Substitutions in a minibinder against UPF0303 protein E0D97_06435

The binder covered a surface of helices and loops on the bacterial UPF0303 protein E0D97_06435, where leucines, prolines and a tryptophan lie among charged and polar side chains. All structures and effects described here were computed by a predictive model, and none was measured.

Target sequence: MAIADDIETLKRQEEALLFETFTEDDAWALGSRMRQRAADQNLPLVIDIQIAGRPLFYSALPGTSPDNPEWVRRKINVVMRYHKCSYRVSREIAAGGGALDELRGVAPIDFAPHGGCFPVHIRSVGVVGTVTVSGIPQREDHRFVFESLCEFLGTDPAPIALGLEG

Starting binder, 76 residues: MKKEKLPLSREEAVIRLATYVSIILDDEKSTEKEAREVFEEGIEKTGVEVTDPVTLDELFEEVLDILRNMFGVLKD

Modelled complex:
């Protein structure tokens, strides 16, 4: 089943994309490269990097709107609550039929599990922050973050990439 | 059968239903008609019951705007 395969792939991405450290300079380097990649592809993305709720990088590209930061915040809250990338939470909900039971204990205004937010997981510590984009379909938001992290960490994306849809 | 009712304000309902529709559509572009069908399914599946005065059409227009502008899942 395609959703089940995607969930397993996303778990592998989470296990592979670990940081030994993540500093303010790392956030600038990663965020700046993400901004350039988005600009080169003419993607209307908001890019956000946070550690422990502290913003370390933020950029809004052309074509984004005042509502994008709120959807970013909602994605971040999902990752920080569940310690899973937001696209994995999305796919797990879809596999369960879409009733959103996982969200009954949280305010809808504050939590939305759309793809595009990936945890900053420090190997010796755990999930300490997030890397988020918002502005294109959720699988593509996720893929953009995933590819950016692979480039940053020097990880080959091919063995752990999501398959093409369609 | 229907889920237990989930009373939400208009704003909360828009966010929750936009979430449902976008999760179901994933990365597929859809027509407005197809999005409306998924939206109506979402009301049943999630059990959302809006506590503010709003018509279904008004609620859907807000959801549709989010789908178009934030998630890029509509044809146009």
């Amino acid at each position: 089943m395609a959703i089940a395969d995607d969930i397993e792939t996303l778990k592998r991405q989470e296990e592979a994309l670990l940081f030994e450290t993540f500093t303010e300079d790392d956030a600038w380097a990663l965020g700046s490269r993400m901004r350039q990649r988005a600009a080169d592809q003419n993607l209307p993305l908001v890019i956000d990097i946070q550690i422990a709720g502290r913003p370390l990088f933020y950029s809004a590209l052309p074509g984004t709107s005042p509502d994008n930061p709120e959807w970013v915040r909602r994605k971040i809250n999902v990752v920080m609550r569940y310690h899973k990338c937001s696209y994995r939470v999305s796919r797990e909900i879809a596999a369960g039929g879409g009733a959103l039971d996982e969200l009954r204990g949280v305010a809808p205004i504050d939590f939305a599990p759309h793809g595009g937010c990936f945890p900053v997981h420090i190997r010796s510590v755990g999930v300490v922050g997030t890397v988020t984009v918002s502005g294109i379909p959720q699988r593509e938001d996720h893929r953009f973050v995933f590819e950016s992290l692979c480039e940053f960490l020097g990880t080959d994306p091919a063995p752990i990439a999501l398959g093409l849809e369609g | 059968m229907k889920k237990e009712k989930l009373p939400l304000s208009r704003e909360e309902a828009v966010i929750r239903l936009a979430t449902y529709v976008s999760i179901i559509l994933d990365d597929e572009k859809s027509t407005e008609k197809e999005a409306r069908e998924v939206f109506e399914e979402g009301i049943e599946k999630t059990g959302v019951e809006v506590t503010d005065p709003v018509t279904l059409d008004e609620l859907f227009e807000e959801v549709l705007d989010i789908l178009r502008n934030m998630f890029g899942v509509l044809k146009d």

Each mutant was made from and compared with the reference, meaning the best design so far.

1. E11→Y replaced a glutamate in the binder's first helix that grazed target I109. The mutant showed greatly reduced predicted binding. The tyrosine lay against I109 and hydrogen-bonded to target R74, gains that did not explain the loss.

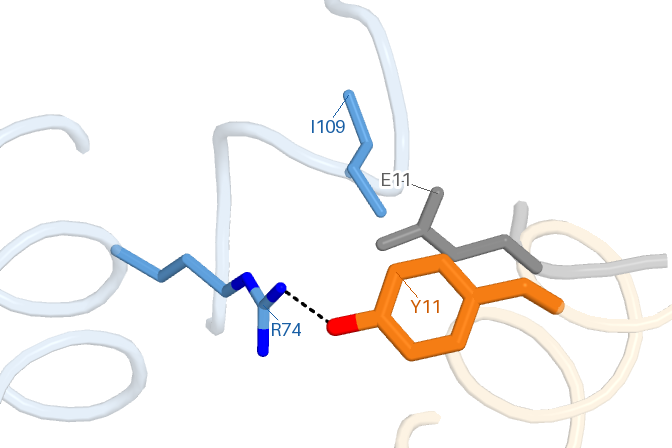
E11→Y beside target R74 and I109, with the old side chain gray, the new one orange and target residues blue. These views use one predicted model apiece and draw its polar contacts as dashes; the text counts only contacts that most of the models share.

2. T19→H changed a first-helix threonine that rested on target P113. The predicted effect on binding was strongly unfavorable. Histidine touched target W71, A112, P113 and H114 and hydrogen-bonded to the F111 backbone, but binder R16 lost its hydrogen bond to the backbone of target L103. The larger ring may have unseated the helix.

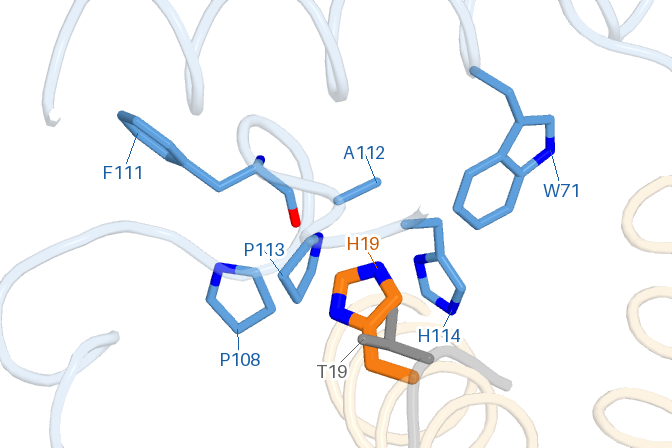
T19→H with target W71, F111, A112, P113 and H114.

3. D27→P altered a loop aspartate just past the first helix, in contact with target P137. This binder was predicted to hold the target far more loosely. It could not be placed reliably, so any cause is speculative, though proline may have constrained the loop.

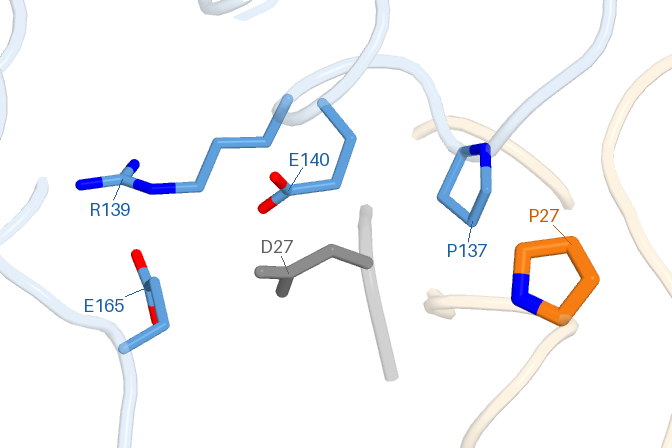
D27→P laid onto the earlier design's pose, near target P137, R139 and E140.

4. E12→L replaced a first-helix glutamate that brushed target P108. With this substitution, predicted binding declined steeply. Leucine found no lasting partner, the binder shifted, and its I15 and R16 lost contact with target I109 and P108, respectively. That displacement probably outweighed contacts gained elsewhere.

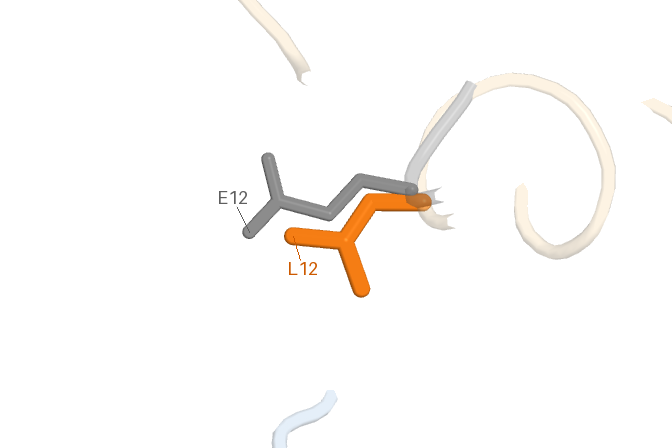
E12→L with the old binder laid onto the new pose and no target residue close enough to draw.

5. R16→I exchanged a first-helix arginine that lay against target L100 and P108 and hydrogen-bonded to the L103 backbone. Afterward, the target was expected to be bound worse than by the reference. Isoleucine kept only P108, suggesting that a short, branched side chain could not span this patch.

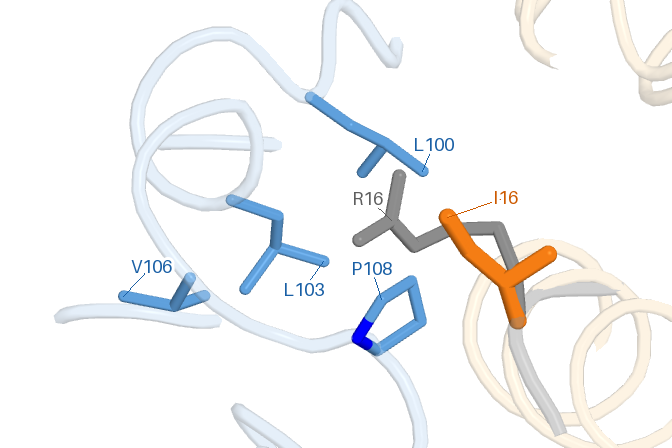
R16→I with target L100, L103, V106 and P108.

6. D26→W replaced a loop aspartate that hydrogen-bonded to target Y87 and Q138 and formed a salt bridge with R91. The mutant showed reduced predicted binding. Tryptophan lay instead against target E165 and G166, apparently a poor exchange for a carboxylate matched to a positive charge and hydrogen-bond donors.

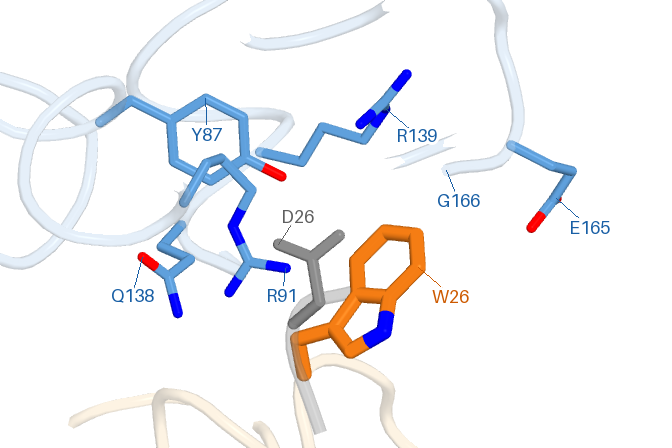
D26→W with target Y87, R91, Q138, E165 and G166.

7. A18→H enlarged a first-helix alanine that had no consistent target contact. The computed verdict on binding was neutral. Histidine reached target W71, but this contact seemed to add little, and alanine was retained.

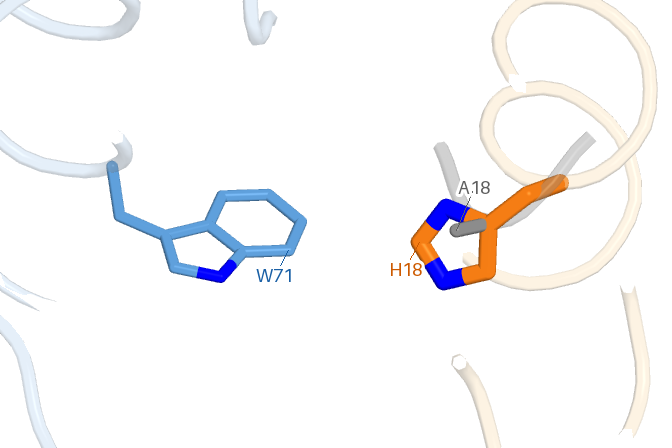
A18→H beside target W71.

8. T46→A trimmed a second-helix threonine that skimmed target G98, A99, L100 and R104. This binder was predicted to bind about as tightly as the reference, which stayed unchanged. Alanine still brushed L100 and R104, suggesting that the side chain mattered little.

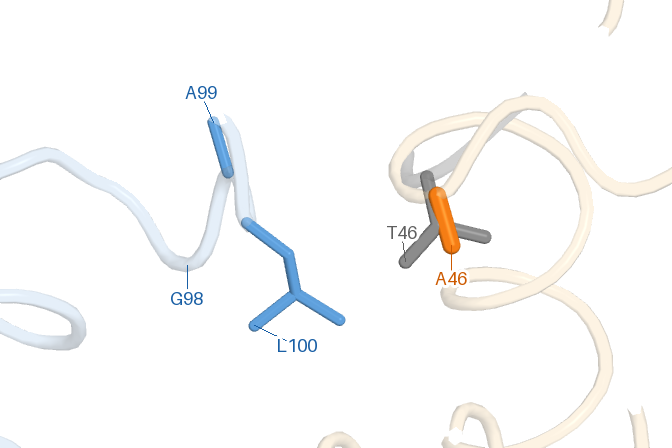
T46→A with target G98, A99 and L100.

9. L8→I/D27→N changed a strand leucine with no stable target contact and the loop aspartate on target P137. When both were introduced, predicted binding declined. Binder I8 also lacked a partner, while N27 only grazed target P137 through E140. Looser loop packing may have contributed, but neither substitution was tested alone.

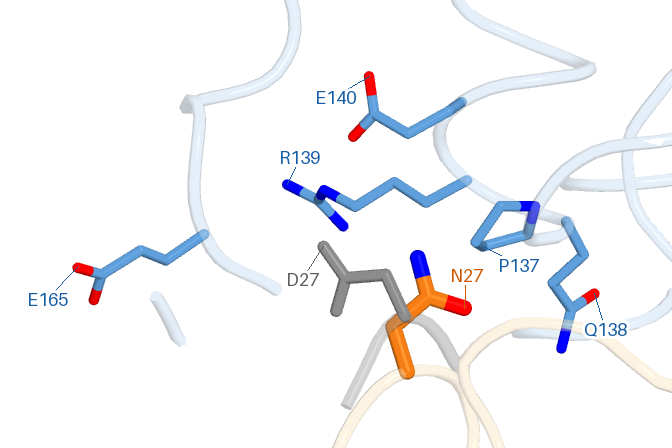
D27→N with target P137, Q138, R139 and E140.

10. R16→M replaced the first-helix arginine touching target L100, P108 and the L103 backbone. Following this change, the target was predicted to be bound better, and the mutant became the reference. Methionine nestled against target L103 and P108, while binder Y20 traded target G98 for L100. A long, flexible, uncharged chain probably suited this hydrophobic patch, offering reach that isoleucine lacked.

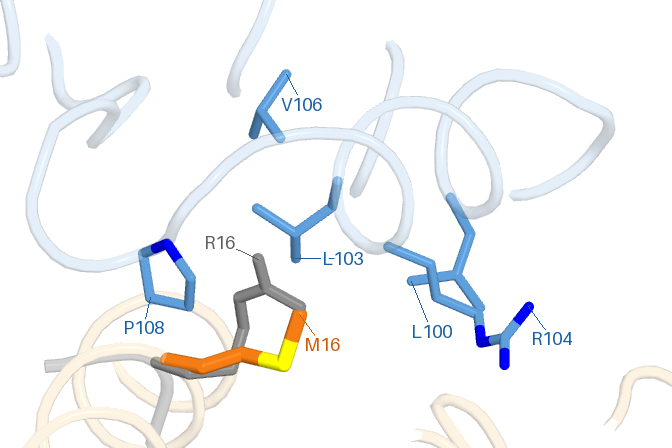
R16→M with target L100, L103, R104, V106 and P108.

11. M70→D changed a methionine in the binder's C-terminal loop that lay against target D67, N68 and W71. The mutant showed essentially unchanged predicted binding and was not kept. Aspartate stayed against W71 and hydrogen-bonded to it and to target S65, perhaps offsetting repulsion from nearby D67.

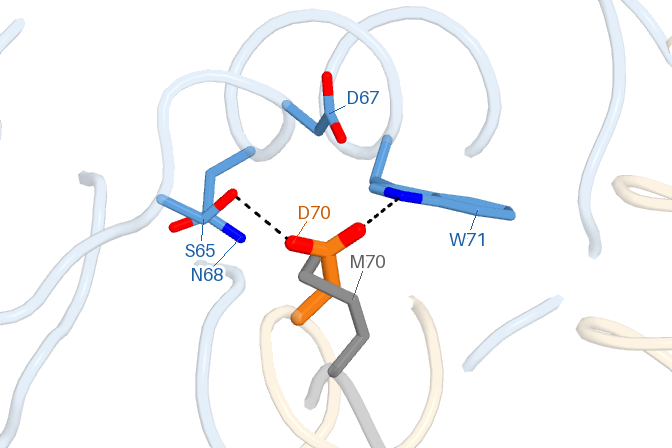
M70→D with target S65, D67, N68 and W71.

12. I23→V/D27→M altered a first-helix isoleucine contacting target S90, R91, I93 and P113, and the loop aspartate, now against target R139 and near the like-charged E140. The predicted effect on binding was favorable, and both entered the reference. Valine kept S90, I93 and the backbone hydrogen bond to R91, exchanging P113 for target A94 and H114. Methionine lay along target P137, R139 and E140. Relieved repulsion and a closer helix fit were both plausible, but their contributions could not be separated.

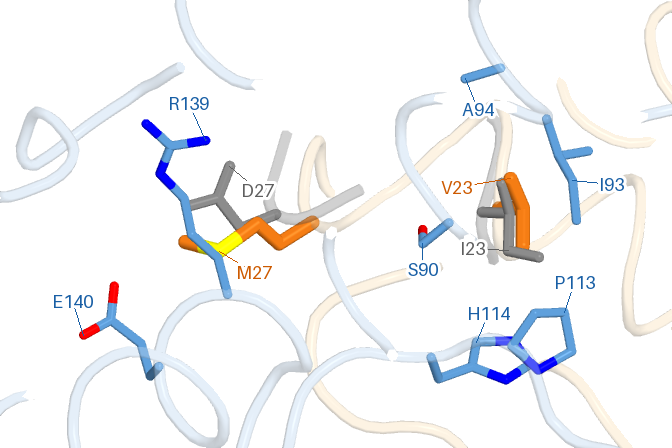
I23→V/D27→M with target S90, I93, A94, H114, R139 and E140.

13. F71→G removed a ring in the C-terminal loop that rested on target G135, I136 and P137. This binder was predicted to bind more tightly and became the reference. Glycine only brushed P137, and some packing was lost elsewhere, so contacts did not explain the gain. A more flexible loop was one possibility.

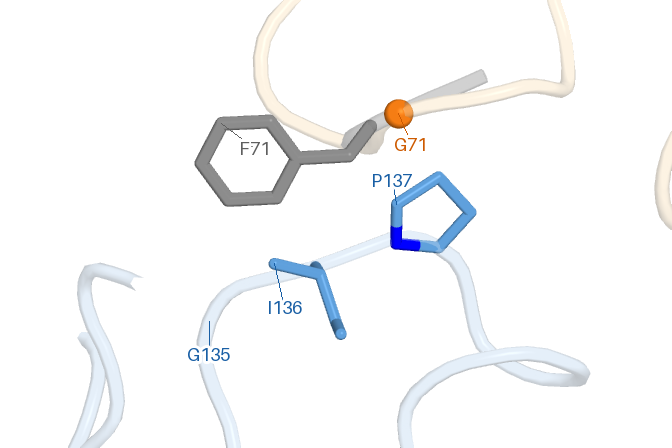
F71→G with target G135, I136 and P137.

14. V23→N replaced the first-helix valine seated on target S90, I93 and A94, its backbone hydrogen-bonded to R91. With asparagine introduced, predicted binding fell sharply. No dependable bound arrangement emerged, although a polar amide plausibly suited this largely nonpolar spot less than valine or isoleucine did.

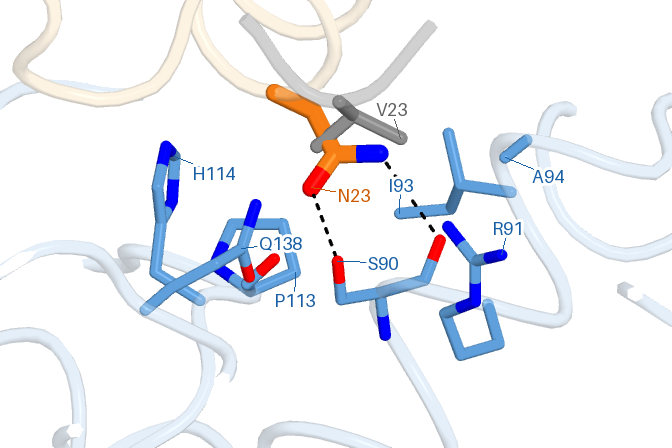
V23→N with target S90, R91, I93 and A94.

15. G71→K put a long, charged side chain on the loop glycine that grazed target P137. The target was then expected to be bound far worse than by the reference. Lysine lay against target D67, with a backbone hydrogen bond to target W71. The binder shifted, and its E4, L6 and I15 lost contacts at target R104 and I109, probably costing more than was gained.

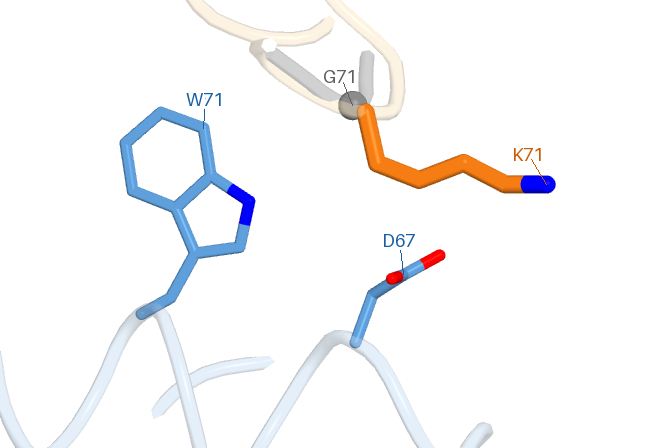
G71→K with target D67 and W71, the old binder laid onto the new pose.

16. G71→L gave the same glycine, lightly touching target P137, a hydrophobic side chain. The mutant showed much weaker predicted binding. Leucine met target P108 as the binder shifted and lost the same contacts as with lysine. Charge alone was therefore an unlikely cause, and the loop may have favored glycine's backbone freedom.

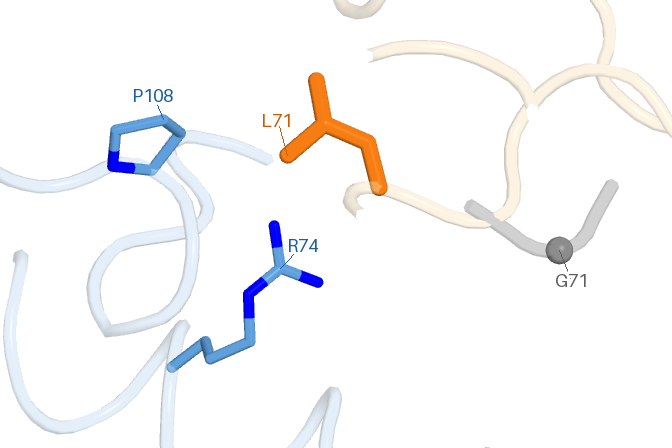
G71→L with target R74 and P108, the old binder laid onto the new pose.

17. M70→D replaced the loop methionine, which now rested on target W71 and H114. The computed verdict on binding was strongly unfavorable. Aspartate sat near the negative target D67 without its earlier hydrogen bonds, the binder moved, and binder D26 lost its hold on target Y87 and R91. Uncompensated repulsion may explain why a previously neutral substitution became costly in this background.

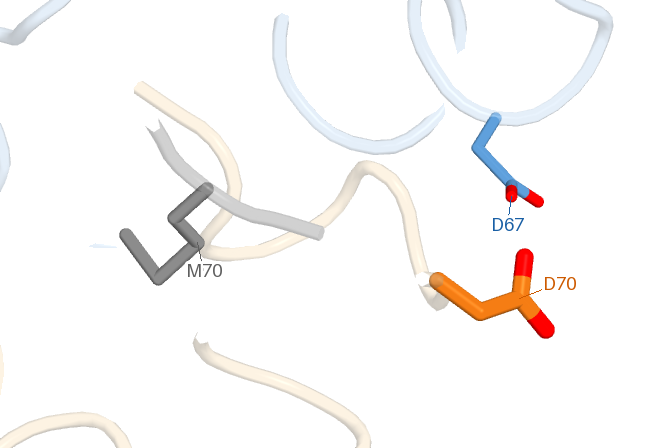
M70→D with target D67, the old binder laid onto the new pose.

The best design overall was mutant 13, carrying R16→M/I23→V/D27→M/F71→G. Its predicted binding was far better than that of the starting binder, and its interface was modelled with confidence.

Final sequence: MKKEKLPLSREEAVIMLATYVSVILDMEKSTEKEAREVFEEGIEKTGVEVTDPVTLDELFEEVLDILRNMGGVLKD

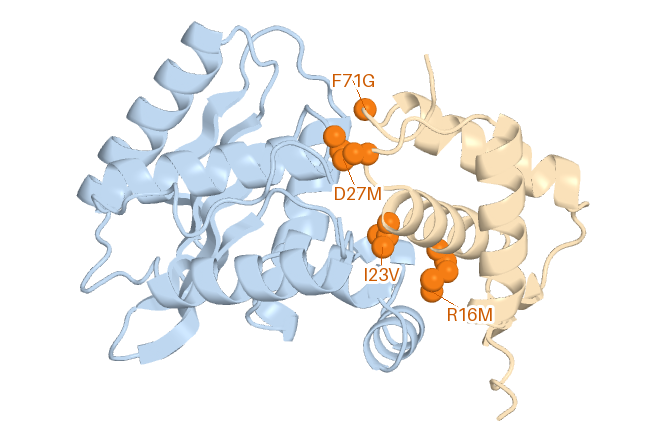
The final complex, with the target pale blue, the binder pale orange and side chains that differ from the start as orange spheres.

The predictions favored a largely hydrophobic face on the binder's first helix: I15 on target P108 and I109, a flexible methionine at 16 on target L103 and P108, Y20 on target L100, and a nonpolar residue at 23 on target I93 and A94. Binder position 19 did better with compact threonine than with histidine. Polar anchoring came from binder S22 to target H114, and from binder D26 to target Y87, R91 and Q138.

In the binder's loops, the predictions favored methionine at 27 (tested only together with valine at 23), methionine at 70 and glycine at 71. They disfavored proline at 27, asparagine at 23, tryptophan at 26, bulky replacements for glutamates 11 and 12, and an uncompensated negative charge beside target D67. Added contacts alone were a poor guide, since every substitution that shifted the binder's pose was predicted to weaken binding greatly.